# Substitutions in a minibinder against a 2'-5' RNA ligase family protein

The target is a 2'-5' RNA ligase family protein from Schumannella.

Target sequence: MRFLVAAFLDDVALDAEFEPGTLPLHVTLLGPGDTHADQGQLEAGIEAALAAFAPLEVEAGDDELFGDAHDIEVTLLDDETGELDAVHRALIQQLRPLGVALVDASYAGAGFRPHVTATDGDRLDRGERVELDAVALLERDAHAEGGPVWRLIAQFPLI

Starting binder sequence: MSKKEKKRKEKLRKILEIIQRSMVFSKNYMDSIEKMLKEKLEKNKGDEEKKEELIKDFQEMKDFYLEQMVKLQEKFKETLKELAE

Modelled complex:
Amino acid sequence: MRFLVAAFLDDVALDAEFEPGTLPLHVTLLGPGDTHADQGQLEAGIEAALAAFAPLEVEAGDDELFGDAHDIEVTLLDDETGELDAVHRALIQQLRPLGVALVDASYAGAGFRPHVTATDGDRLDRGERVELDAVALLERDAHAEGGPVWRLIAQFPLI
Amino acid sequence: MSKKEKKRKEKLRKILEIIQRSMVFSKNYMDSIEKMLKEKLEKNKGDEEKKEELIKDFQEMKDFYLEQMVKLQEKFKETLKELAE
């Protein structure tokens, strides 16, 4: 399956579907990636990685342009406590036995740069404080009617 | 007991269940680490540089799982204490 692990800034319902590029404001914590593990194994690994973490507080930093054409507007997050990095690394470690292949490994591990991509005229402003109290697992459905979508298939509270 | 107190205790019990499942998951993968390392070392027989890299990588993985288990055990104890209040 192709999957994405993200924290949304606002509540998003289970089974919600989004066209690529239309996800509500979120922080990608891992992925996109591919795995041959079944959904239950993937969910168990994500839950295990996150169970040691309480809700996260982060602050919006500077704007930057991402992508090969430098045309994707993002707001970088200041991770002063290192908790976002710790969650990211925990996901990598707990999912390693499941054979995850990241679509772009250059943005993982040492290359992890937590950010919120601007979407549909919405964005974080520098200095905004963000509390992340839940994580979502999304699955890409390449064969959905009307074209490929991301579907929110599981939620994990940060406890 | 109030409705608010019942919801608090229900939330704490769900947290205990999540921690317990997470400890089982982590233990199961920790138990398999030595088998996985043995298989990869056999595949790279004769390549000492690759073998050293694999040993270091799996040691870091084991260190993470052990540290994670300690964190989960402490969180379980604290949550039990809160539930008893």

All structures, and all verdicts on whether a substitution strengthens, weakens or maintains binding, come from computation rather than measurement.

## Step 1: R21K

R21, in the binder's first helix, forms a salt bridge with target E47. When it becomes lysine, predicted affinity falls, and the starting sequence remains the working design.

K21 has no lasting contact with the target, and binder M61 also loses touch with target P97. Lysine keeps the positive charge but is shorter and lacks arginine's branched guanidinium group, so it probably cannot engage the glutamate as well.

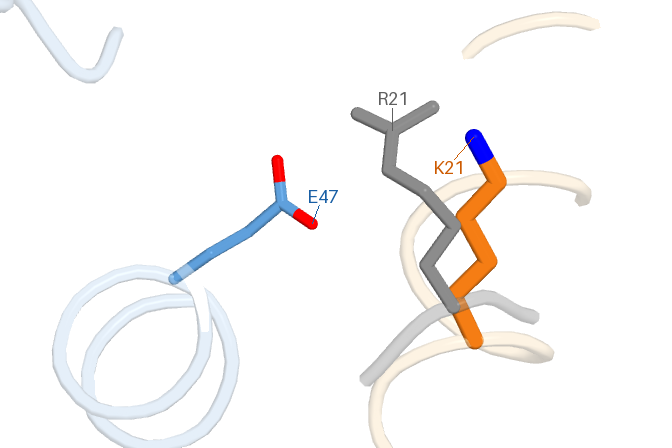
R21K beside target E47, with the old side chain in gray, the new one in orange and the target residue in blue. Throughout, dashed lines are the polar contacts of just the one model drawn; a bond that most other predictions lack is treated as absent in the text.

## Step 2: E74A

E74 lies in the binder's second helix and makes no persistent contact with the target. Replacing it with alanine is predicted to be neutral and is not carried forward.

A74 also stays clear of the target, which suggests that the interface has little use for this side chain or its charge.

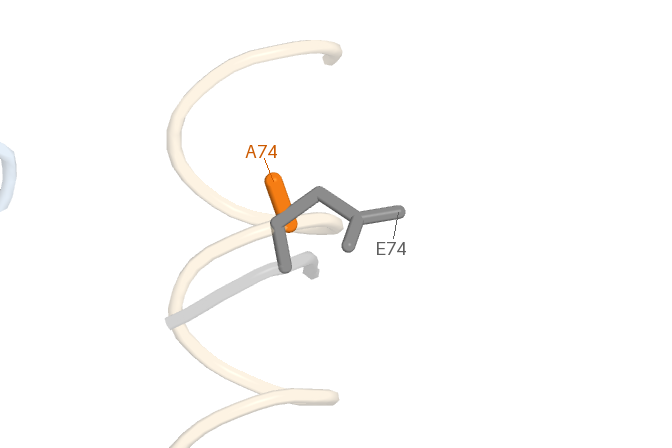
E74A, with no target residue near enough to be drawn.

## Step 3: L72F

Binder L72, in the second helix, rests against target A51 and A52, where a helix gives way to a loop. With phenylalanine here, the modelled interaction is about as strong as before, and leucine stays.

F72 covers the same two alanines. This small nonpolar patch seems to accept either hydrophobic side chain, and the larger ring finds no additional partner.

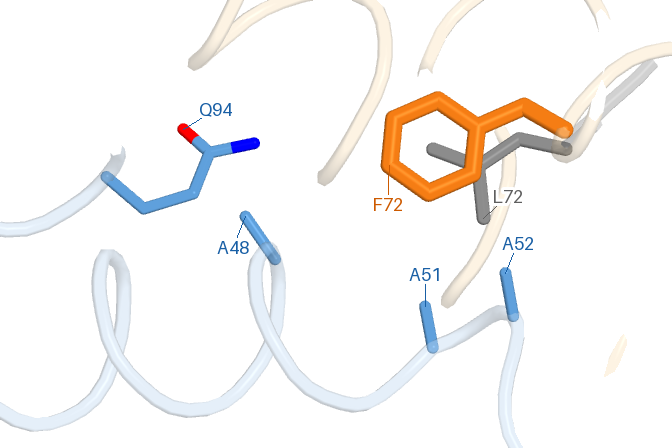
L72F with target A48, A51, A52 and Q94.

## Step 4: S22G

S22, in the binder's first helix, sits against A48 in a target helix. Its substitution by glycine is predicted to improve binding, and S22G enters the working design.

G22 only grazes A48. Binder F25 gains a contact with target Q94, while binder M61 loses its contact with target P97. Removing the side chain may let the helices settle differently against each other, although the contacts give no firm explanation.

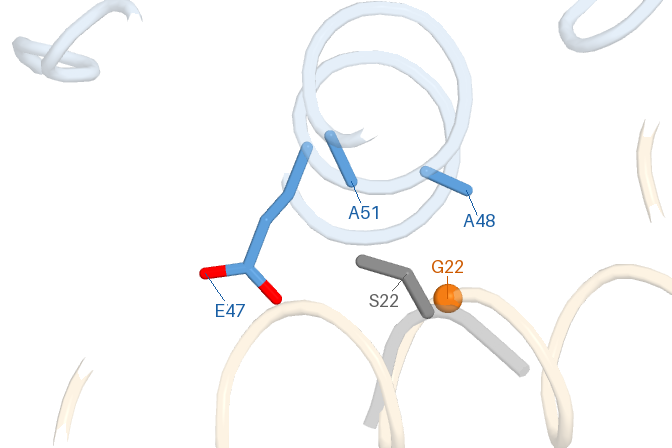
S22G with target E47, A48 and A51.

## Step 5: I15V

I15, in the binder's first helix, lies against the target's C-terminal residue, I159. Shortening it to valine leaves predicted affinity essentially unchanged, so the working design keeps isoleucine.

V15 still reaches I159. Both side chains are branched and hydrophobic, and the missing carbon appears dispensable for this contact.

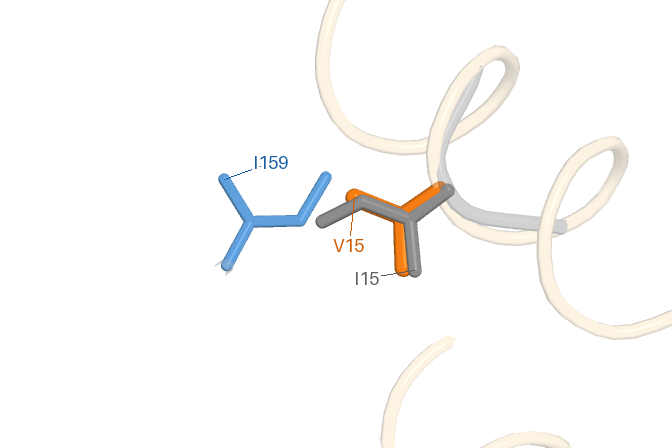
I15V beside target I159.

## Step 6: M61S

In the working design, M61 of the second helix leans on target R96. Serine takes its place. The modelled interaction gets stronger, and the substitution is adopted.

S61 hydrogen-bonds to target Q93 and R96. Three further contacts appear: binder I18 with target A51, binder Y29 with target Q94, and binder S32 with target P97. A small hydroxyl side chain plausibly suits this polar stretch of target helix better than methionine does, and the reduced bulk may allow the binder's first helix to come closer.

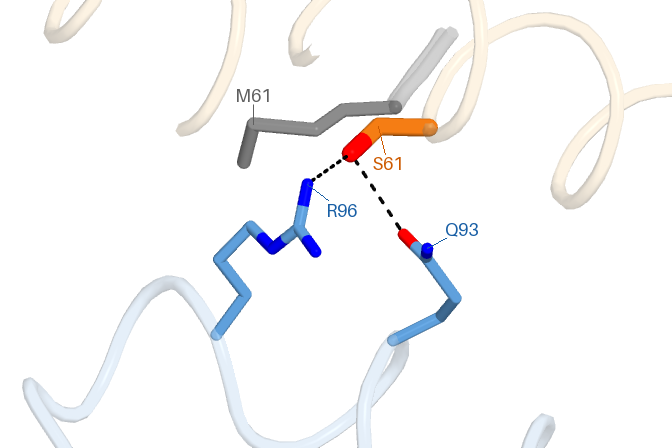
M61S with target Q93 and R96.

## Step 7: G22S

Binder G22, which only brushes target A48, is returned to serine, this time with S61 present. The predicted effect is negligible, and glycine remains in the working design.

S22 regains its contact with A48, while binder I18 loses target A51. The predicted advantage of glycine in step 4 therefore seems to depend on the rest of the sequence. Alongside S61, either small residue serves.

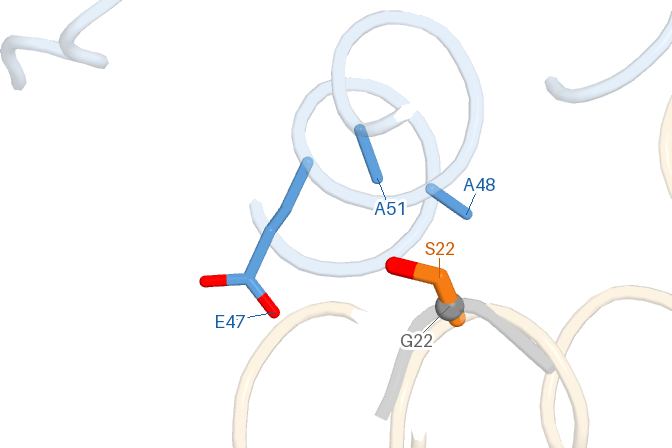
G22S with target E47, A48 and A51.

## Step 8: R21K

Binder R21, still paired with target E47, is changed to lysine in the design that now carries G22 and S61. The substitution is predicted to be deleterious, and arginine is retained.

K21 makes only marginal contact with E47, and the salt bridge is gone. The same result in two backgrounds supports the inference that arginine's reach and geometry matter here, beyond its charge.

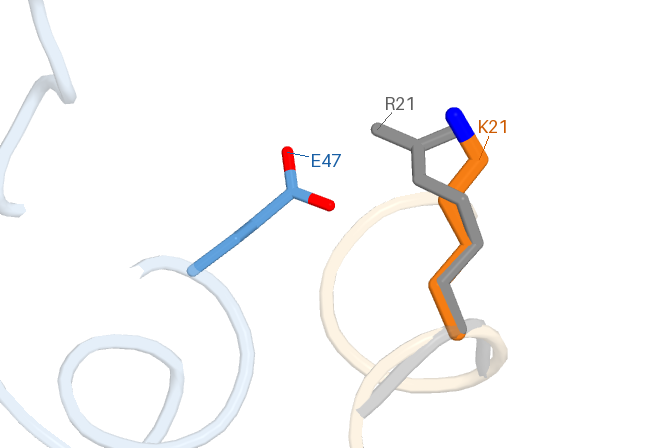
R21K beside target E47.

## Step 9: K71F

K71, in the binder's second helix, lies against A52 in a target loop. With phenylalanine in its place, predicted affinity falls sharply, and the substitution is discarded.

F71 still touches A52, but the binder shifts on the target. Binder I18 loses target E47 and A51, binder F25 trades target A44 for E47, and binder Y29 picks up target A44 and G45. The rigid ring may fit poorly where a flexible lysine can adapt, disturbing the placement of the other helix as well.

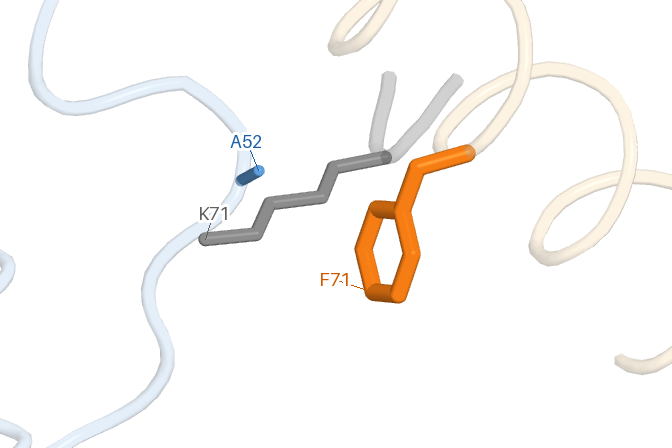
K71F beside target A52.

## Step 10: I19F and Y29L

Two residues in the binder's first helix change together. I19, which only skims target A51, becomes phenylalanine. Y29, which hydrogen-bonds to target Q93 and lies against Q93, Q94 and P97, becomes leucine. The predicted effect is strongly negative, and neither substitution is kept.

The calculation yields no reliable arrangement of the complex, so new contacts cannot be assigned. Leucine lacks tyrosine's hydroxyl and broad ring, and phenylalanine could crowd position 19. Either or both might be responsible, since neither is tested alone.

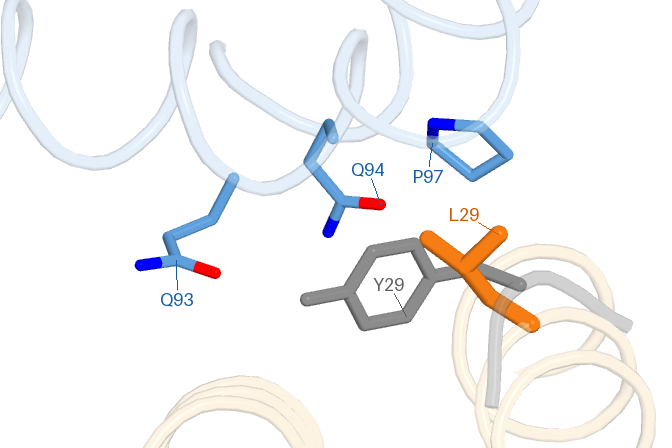
Y29L with target Q93, Q94 and P97.

## Step 11: S61D

Binder S61, hydrogen-bonded to target Q93 and R96, is replaced by aspartate. This is predicted to impair binding severely, so serine stays.

D61 forms a salt bridge with R96 and a backbone hydrogen bond with Q93. Binder Y29 switches its hydrogen bond from target Q93 to R96, binder F64 gains target R89, and binder K71 pairs with target E83. Meanwhile, binder I18 loses target A51 and I159. The new charge pairs apparently do not offset these losses or the likely cost of shielding a carboxylate from water. An opposite charge nearby is no guarantee of stronger predicted binding.

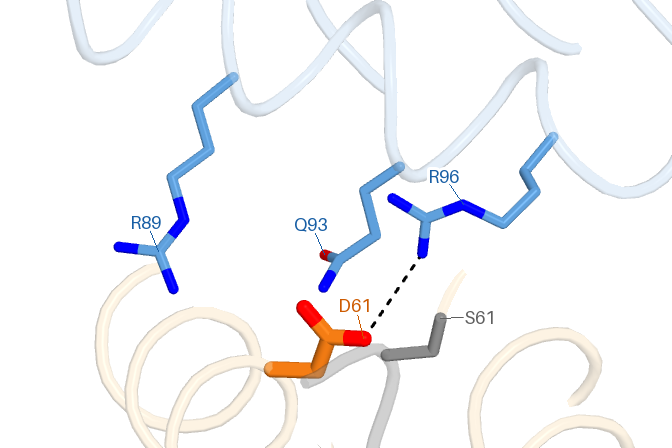
S61D with target R89, Q93 and R96.

## Step 12: D63T

D63, in the binder's second helix, has no regular partner on the target. Predicted affinity holds level when it becomes threonine, and the working design is unchanged.

T63 does not engage the target either. As at position 74, removing a negative charge outside the contact surface seems to matter little.

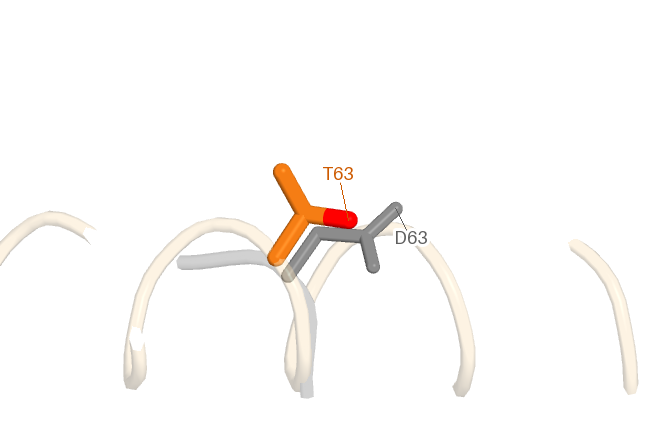
D63T, with no target residue within drawing range.

## Step 13: I18T

Binder I18, in the first helix, touches target E47, A51 and I159. Threonine at this position is predicted to be neutral and is not adopted.

T18 keeps E47 and I159 but no longer reaches A51. Threonine shares isoleucine's branching near the backbone, which may preserve enough of the fit despite its greater polarity.

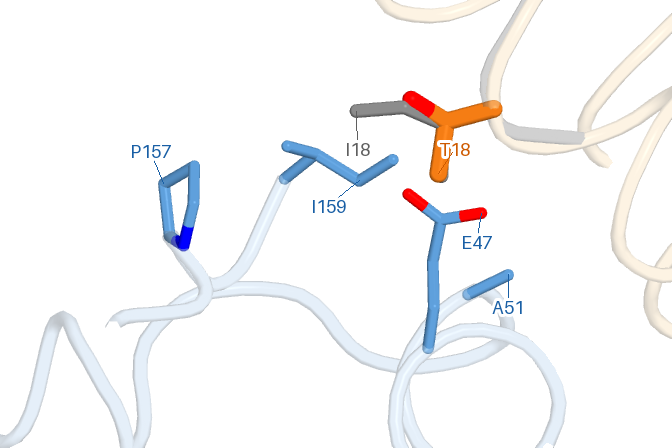
I18T with target E47, A51, P157 and I159.

## Step 14: I18V

The same isoleucine, in contact with target E47, A51 and I159, is next changed to valine. The modelled interaction gets neither appreciably stronger nor weaker, so I18 remains.

V18 keeps E47 and A51 but loses I159, and a backbone hydrogen bond between binder D57 and target R96 also disappears. Together with step 13, this suggests that position 18 tolerates smaller branched residues and need not touch all three partners.

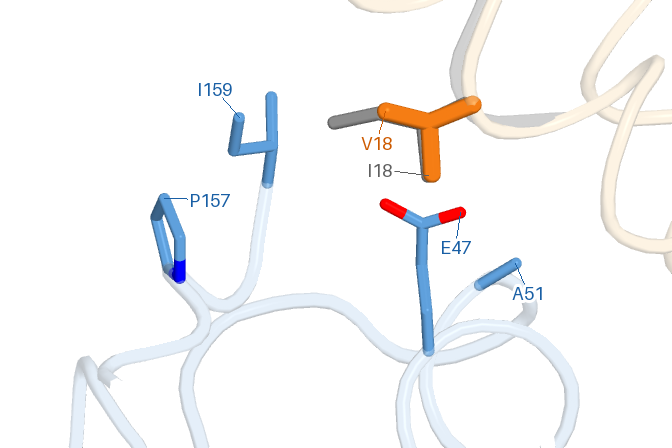
I18V with target E47, A51, P157 and I159.

## Step 15: I19V and Q68H

Binder I19, in slight contact with target A51, becomes valine. At the same time Q68, which hydrogen-bonds from the second helix to the backbone of target A48, becomes histidine. Predicted affinity rises, and both substitutions join the working design.

V19 remains at the fringe of A51. H68 keeps the bond to the A48 backbone, lies against target A49 and adds a hydrogen bond to target Q94. Elsewhere, binder K14 gains target I159 and binder F58 gains target R96, while the side-chain packing of binder K75 against I159 is lost. Histidine's compact polar ring links two target helices, which could explain the result, but its contribution cannot be separated from that of V19.

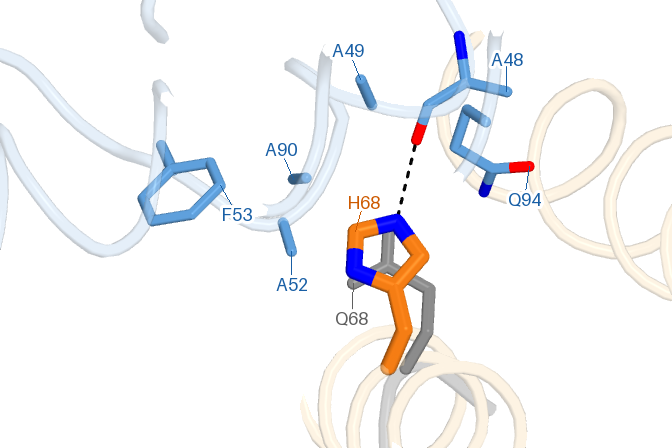
Q68H with target A48, A49, A52, F53, A90 and Q94.

## Step 16: K14L

K14, in the binder's first helix, now rests against target I159. Exchanging it for leucine makes no clear difference to predicted binding, and lysine is kept.

L14 maintains the contact. The hydrocarbon portion of lysine probably already supplies the nonpolar surface that I159 can use.

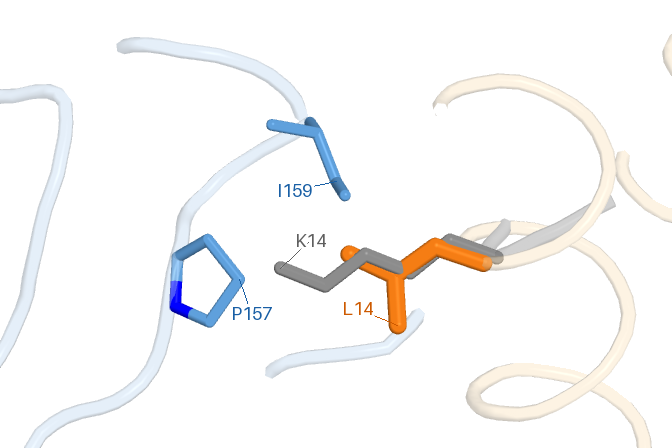
K14L with target P157 and I159.

## Step 17: F64I

F64, in the binder's second helix, spans R89, A90, Q93 and Q94 along one target helix. It is replaced by isoleucine. The modelled interaction gets much weaker, and phenylalanine is retained.

I64 touches only Q93. Binder Y29 also loses its hydrogen bond to target Q93 and its contact with Q94, and binder K14 loses target I159. The flat ring apparently covers a surface that a shorter branched side chain cannot, and it may help hold the rest of the interface in place.

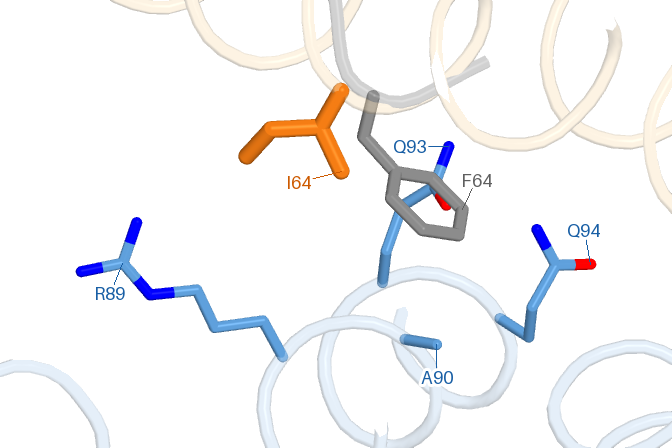
F64I with target R89, A90, Q93 and Q94.

## The final design

The best design overall carries I19V, S22G, M61S and Q68H. Its predicted affinity is far higher than that of the starting sequence, and its interface is modelled with confidence.

Final binder sequence: MSKKEKKRKEKLRKILEIVQRGMVFSKNYMDSIEKMLKEKLEKNKGDEEKKEELIKDFQESKDFYLEHMVKLQEKFKETLKELAE

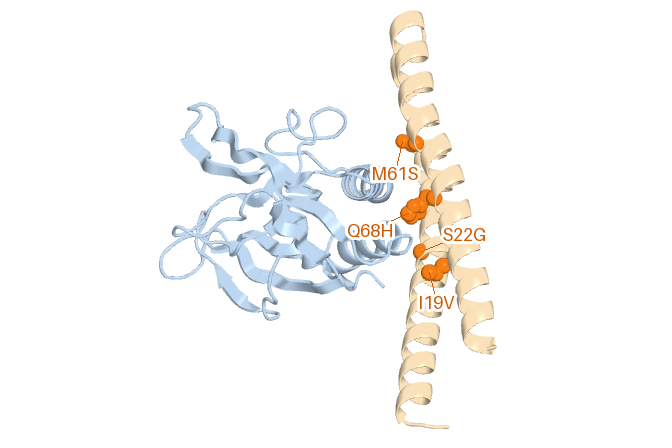
The final complex, with the target in pale blue, the binder in pale orange and the side chains that differ from the start as orange spheres.

## What the predictions favor for this target

Along the target helix bearing R89 to P97, the predictions favor a broad aromatic ring at binder position 64 and a small, uncharged hydrogen-bonding residue at position 61, where serine outperforms both methionine and aspartate. Binder Y29 also engages this helix, though it is changed only as part of a pair.

At the target helix bearing A44 to A51, they favor arginine at binder position 21 to pair with E47, while glycine and serine both fit position 22. Histidine at binder position 68, introduced together with V19, bridges the two target helices. Binder F25 also touches both, binder D57 and E67 pair with target R96 and R89, and binder K75 bonds to the backbone of target A51, F53 and I159, but none of these four is tested by substitution.

The binder positions around target A51, A52 and I159 are mostly tolerant: 14, 15, 18 and 72 accept the alternatives tried without predicted gain, as do the noncontacting positions 63 and 74. The predictions argue against lysine at 21, aspartate at 61, isoleucine at 64, phenylalanine in place of the flexible lysine at 71, and the combination of I19F with Y29L.